The target is a TPR repeat-containing protein from Ferrimonas balearica, possibly a single domain of it.

Target sequence: MMRTPFFFLALITLMPPYGSVAEARVPEYVLNPQQVYLVPLGYEDLTDLRRHANLGQLPRCCSAGSLEPMAQQLRARLAQHGNDPRTLALLGQVELEQRLTNQASQRFEQALALDGQQIEALIGLAQLALAQGRKGDYQRYHFLIERHPGLEWPHLAYLAKAQLRLGHTSDAQRLVQQAERKWQRAASPQPK

Starting binder sequence: DEKIEKEFIVFILERLIYLYENYDEDDLEDLQEDLYDRWKDVLKDLFGDDITDDEVDEFFAKIFSLSEDEAKELAEEIKAQI

Every structure and binding effect described here is computed, not measured.

The first design makes the binder swap p.Asn22Glu in helix 1, where the asparagine grazes target Gln177. The swap is predicted to be tolerated, and the starting binder remains the running best. The glutamate finds no lasting partner, and binder Tyr18 loses its hydrogen bond to the backbone of target Arg174, suggesting that neither original contact contributes much.

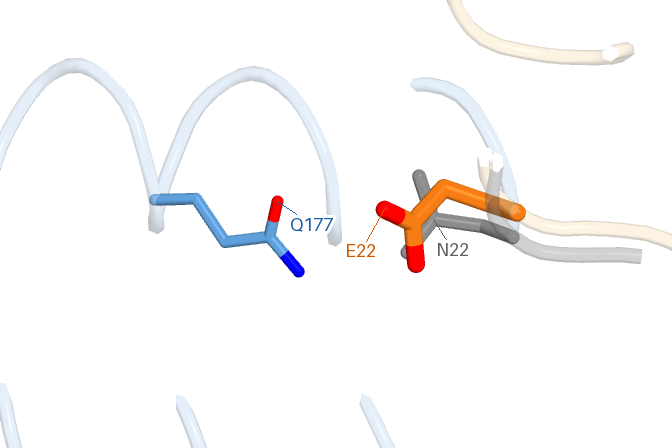
The p.Asn22Glu swap beside target Gln177, with the old side chain gray, the new one orange and target residues blue. The close-ups each come from a single predicted structure, whose polar contacts are dashed; the text counts only contacts that most of the models share.

The next design combines p.Tyr18Trp, p.Tyr23Lys and p.Trp39Lys. Binder Tyr18 lies against target Arg174, loop residue Tyr23 hydrogen-bonds to target Ser170 and Gln173, and Trp39 in helix 2 covers target Gln139, His142 and Phe143. The set is predicted to be severely damaging and is dropped. No reliable binding arrangement emerges, perhaps because flexible, charged lysines replace aromatic surfaces poorly.

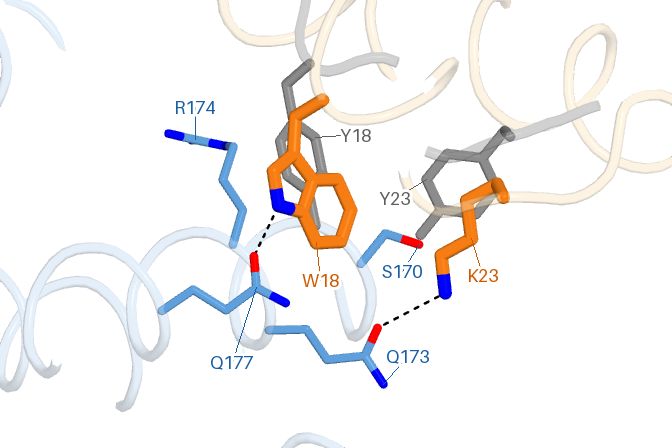
The p.Tyr18Trp and p.Tyr23Lys swaps with target Ser170, Gln173, Arg174 and Gln177.

Alone, p.Tyr18Trp replaces the helix 1 ring resting on target Arg174. This is predicted to be advantageous and gives a new running best. The binder shifts, and the tryptophan spans target Gln173, Arg174 and Gln177. Its broader ring probably more than repays the lost backbone hydrogen bond, which also points toward one or both lysines as the previous design's problem.

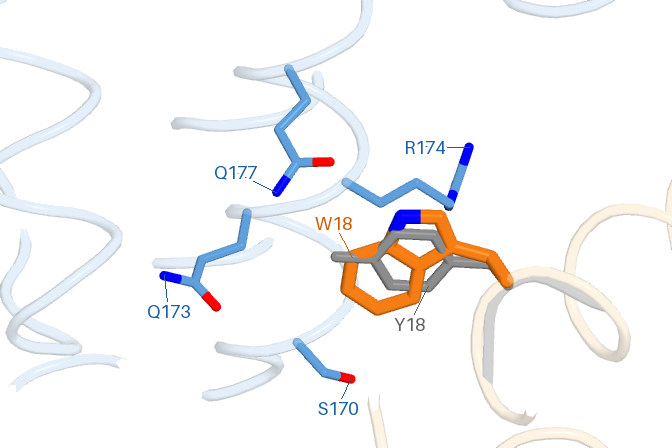
The p.Tyr18Trp swap with target Ser170, Gln173, Arg174 and Gln177, the old binder overlaid on the new pose.

Another design pairs p.Glu5Gln, at a helix 1 site without stable target contact, with p.Asp34Glu, where helix 2 brushes target His168. Predicted to be tolerated, the pair leaves the running best in place. In a shifted pose, binder Glu34 skims target Ser170 and binder Trp18 gains a hydrogen bond to target Gln177. Both swapped sites seem peripheral enough to accept conservative changes.

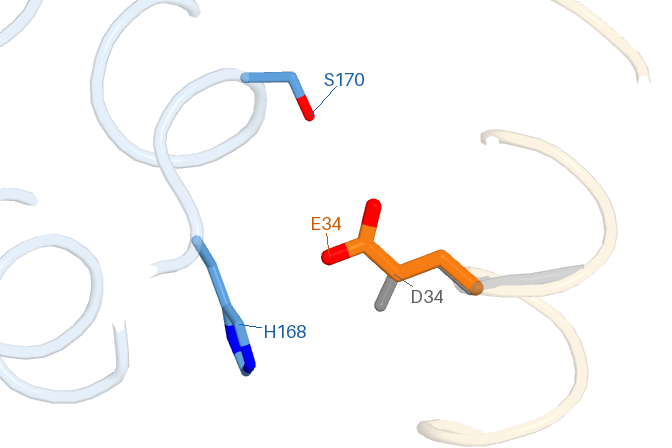
The p.Asp34Glu swap with target His168 and Ser170, the old binder overlaid on the new pose.

Within helix 2, p.Asp27Ser accompanies p.Arg38Leu. Binder Asp27 has no regular partner, whereas Arg38 forms a salt bridge with target Asp171 and hydrogen-bonds to target Gln163, His168 and, through its backbone, Gln139. The predicted effect is heavily damaging, and neither swap stays. The binder cannot be placed with confidence, plausibly because leucine offers neither the charge nor the side-chain donors for that polar network.

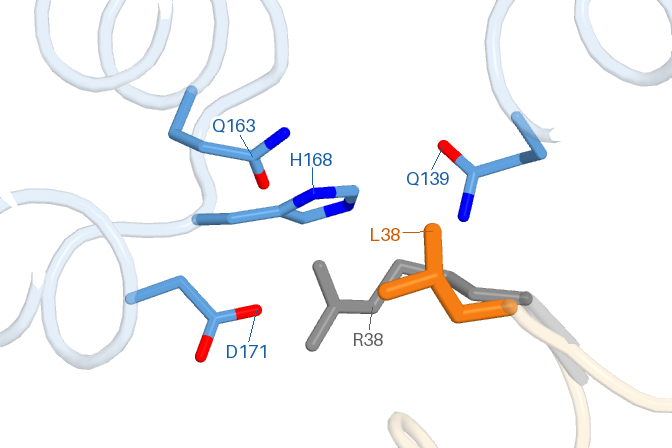
The p.Arg38Leu swap overlaid on the earlier pose, with target Gln139, Gln163, His168 and Asp171.

The swaps p.Asp1Met and p.Asp49Pro in loops, and p.Lys79Glu in helix 4, all replace residues without persistent target contacts. Together they are predicted to be advantageous, and all join the running best. Binder Glu79 forms a salt bridge with target Arg147. As the pose adjusts, binder Glu7 settles against target Phe143 and Arg147, binder Val10 meets that arginine too, and binder Trp39 leaves target Phe143. The charge reversal is a likely contributor, though it is not tested alone.

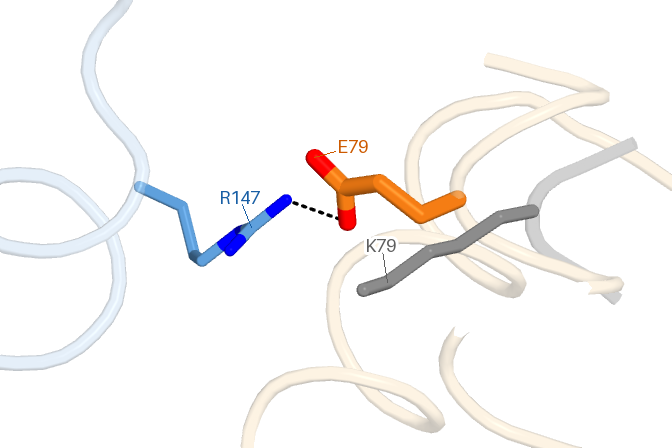
The p.Lys79Glu swap beside target Arg147.

Next come p.Glu14Asp, p.Tyr23Glu and p.Arg38Tyr. In helix 1, Glu14 pairs with target Arg147 but sits near the like charge of target Glu146. Binder Tyr23 hydrogen-bonds to target Ser170, and binder Arg38 holds its network around target Asp171. This design is predicted to be strongly damaging and is set aside. It yields no trustworthy pose. Losing the arginine's network may again matter, but the other swaps could share the blame.

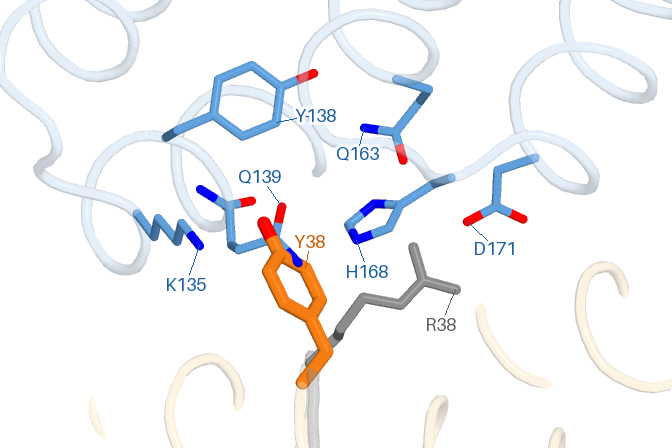
The p.Arg38Tyr swap overlaid on the earlier pose, with target Lys135, Tyr138, Gln139, Gln163, His168 and Asp171.

Helix 2 then takes p.Trp39Ala, p.Asp45Gln and p.Leu46Trp. Its Trp39 rests on target Gln139 and His142, its Asp45 forms a salt bridge with target Arg140, and its Leu46 meets target Phe143. Severe damage is predicted, so the running best stands. There is no dependable complex to inspect, but removing a ring and a charge while adding bulk beside target Phe143 could spoil the helix's fit.

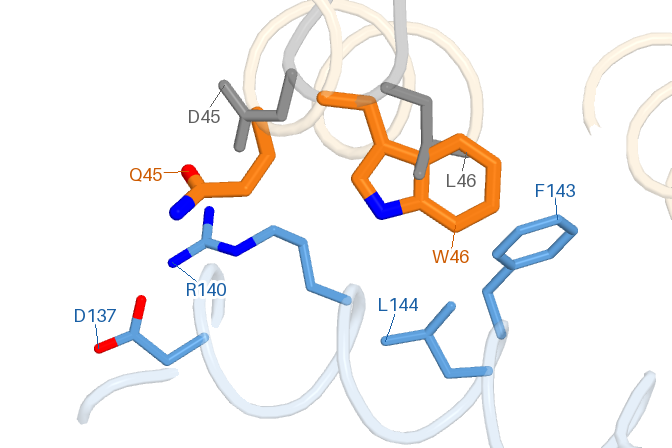
The p.Asp45Gln and p.Leu46Trp swaps overlaid on the earlier pose, with target Asp137, Arg140, Phe143 and Leu144.

A further design joins p.Arg15Ile with p.Trp39Tyr. Binder Arg15, in helix 1, hydrogen-bonds to target His142 and pairs with target Glu146, while lying against the similarly charged target Arg174. Binder Trp39 contacts target Gln139 and His142. The combination is predicted to be advantageous and becomes the running best. After a shift, binder Ile15 rests on target Arg174, binder Tyr39 hydrogen-bonds to target Gln139, and binder Trp18 trades a hydrogen bond with target Ser170 for one with Gln177. Binder Glu14 also no longer crowds target Glu146. Reduced repulsion and the tyrosine's new bond may outweigh the lost polar contacts, although the swaps cannot be credited separately.

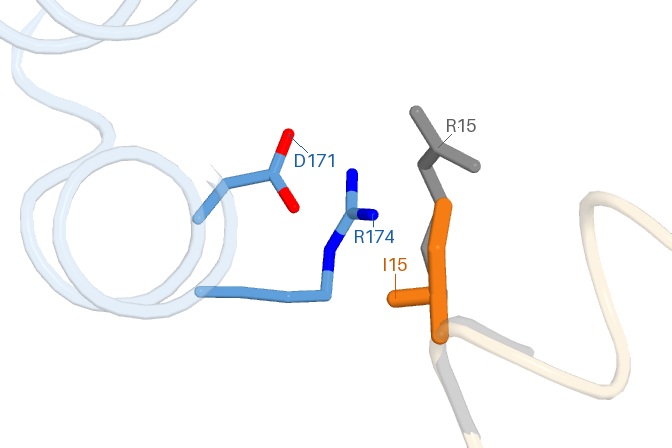
The p.Arg15Ile swap with target Asp171 and Arg174, the old binder overlaid on the new pose.

With p.Ile15Glu and p.Leu74Ile, the changes fall on the isoleucine against target Arg174 and a helix 4 leucine lacking stable target contact. The pair is predicted to be damaging and is not kept. Binder Glu15 gains a salt bridge to target Arg174 but approaches the acidic target residues Glu146 and Asp171, and binder Trp18 loses its bond to target Gln177. This patch carries both charges, so a neutral side chain may suit it better than either arginine or glutamate.

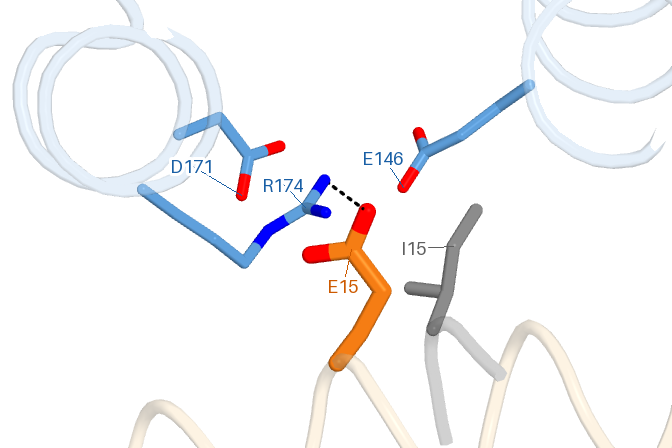
The p.Ile15Glu swap among target Glu146, Asp171 and Arg174.

The following design carries p.Glu58Arg, p.Phe59Arg and p.Glu79Met. The first two sites, in helix 3, make no sustained target contact, while binder Glu79 pairs with target Arg147. These swaps are predicted to be highly damaging and are discarded. No convincing pose results. Methionine cannot keep the salt bridge, and replacing phenylalanine with arginine might also disturb the binder's own core.

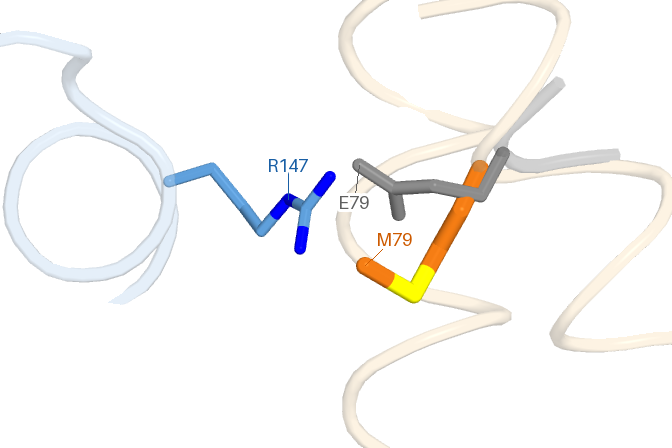
The p.Glu79Met swap overlaid on the earlier pose, with target Arg147.

In helix 1, p.Phe11His alters a ring that touches target His142, Phe143, Glu146 and Arg147, while its companion p.Leu74Lys alters a site with no firm target contact. The prediction is that both are tolerated, and the running best is unchanged. In the shifted complex, histidine keeps those neighbours except His142, and binder Val42 reaches target Phe143. A flat ring appears able to preserve most of the packing.

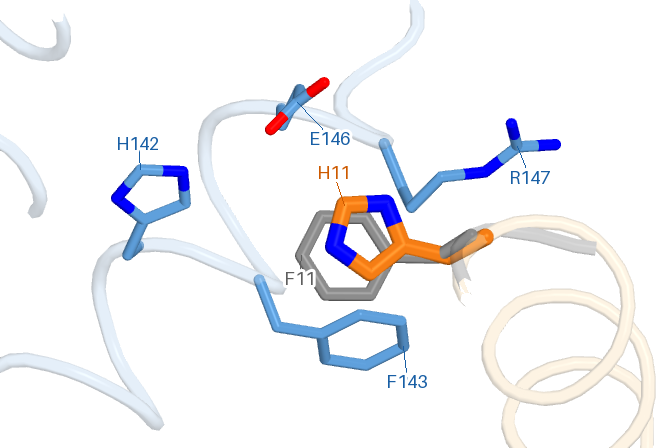
The p.Phe11His swap with target His142, Phe143, Glu146 and Arg147.

The same phenylalanine changes in p.Phe11Leu, alongside p.Glu73Asp at a helix 4 site without a steady partner. This design is predicted to be severely damaging and goes no further. Its placement on the target is uncertain. Branched leucine may fail to reproduce the ring's flat face, though aspartate could also weaken helix 4.

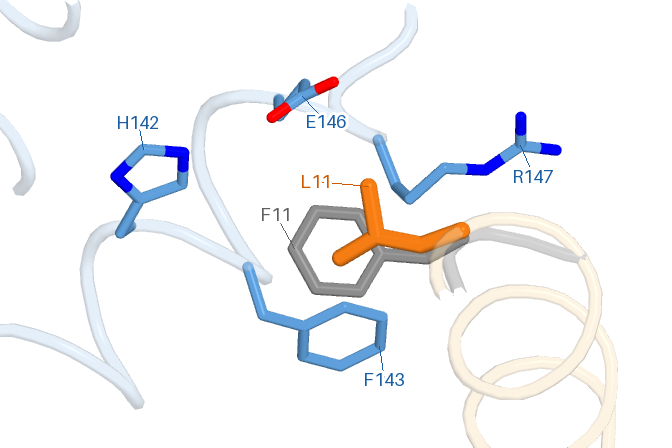
The p.Phe11Leu swap overlaid on the earlier pose, with target His142, Phe143, Glu146 and Arg147.

Pairing p.Phe11Tyr with p.Tyr23Leu changes both the ring beside target Phe143 and the loop tyrosine bonded to target Ser170 and Gln173. The predicted damage is large, and neither swap is retained. Binder Tyr11 keeps most of the packing and adds a hydrogen bond to target Glu146, but binder Leu23 scarcely reaches target Ser170, and binder Val10 leaves target Arg147 as the pose moves. The lost loop hydrogen bonds are a plausible cause, though the added hydroxyl may also carry a cost.

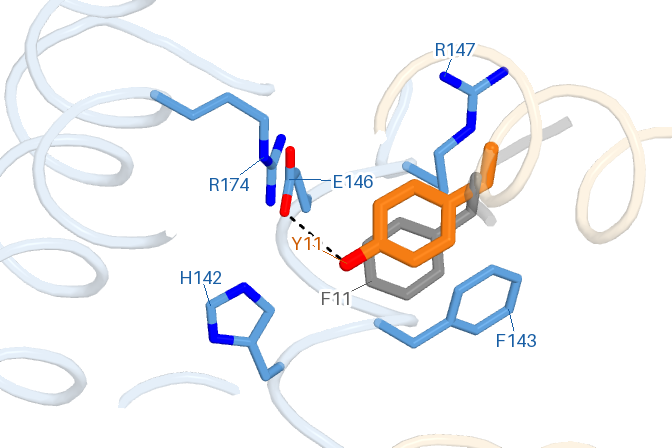
The p.Phe11Tyr swap with target His142, Phe143, Glu146, Arg147 and Arg174.

Helix 1 also receives p.Phe8Met and p.Glu14Tyr. Binder Phe8 leans on target Phe143, while binder Glu14 now has no consistent partner. The pair is predicted to be very damaging and is left out. With no credible pose, contacts cannot explain the result; lost aromatic packing and added bulk are both possibilities.

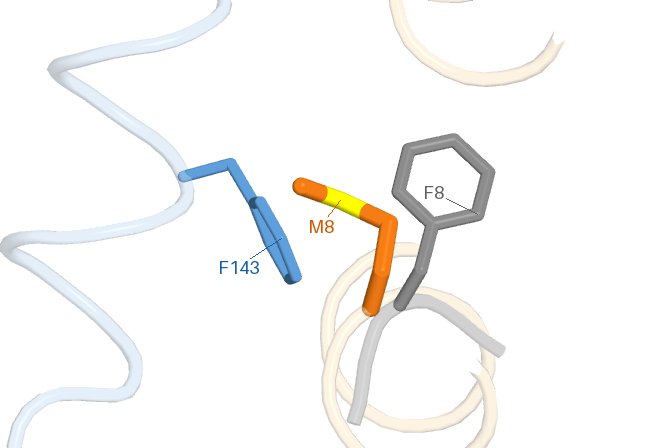
The p.Phe8Met swap overlaid on the earlier pose, with target Phe143.

The best design overall carries p.Asp1Met, p.Arg15Ile, p.Tyr18Trp, p.Trp39Tyr, p.Asp49Pro and p.Lys79Glu. Relative to the start, this set is predicted to be strongly advantageous, and its interface is modelled with confidence.

Final binder sequence: MEKIEKEFIVFILEILIWLYENYDEDDLEDLQEDLYDRYKDVLKDLFGPDITDDEVDEFFAKIFSLSEDEAKELAEEIEAQI

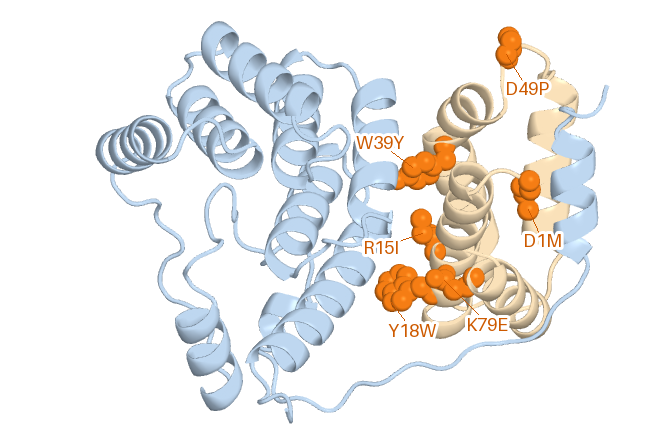
The whole final complex, with the target pale blue, the binder pale orange and side chains that differ from the start as orange spheres.

The predictions favor a binder that surrounds target Phe143 with hydrophobic side chains, here Ile4, Phe8, Phe11 and Leu46, with histidine an acceptable ring at position 11. They favor a broad tryptophan at binder position 18 and a neutral side chain at 15, both against target Arg174, and acidic residues at 7 and 79 facing target Arg147. The binder's polar anchors are Tyr23 for target Ser170 and Gln173, Arg38 for target Asp171, and Tyr39 for target Gln139.

They disfavor a charge at binder position 15, losing the rings at 8, 11, 23 or 39, and replacing binder Arg38 or Glu79. Each of these cautions rests on designs with several swaps, so it is less certain than the predicted benefit of Trp18, which is tested alone.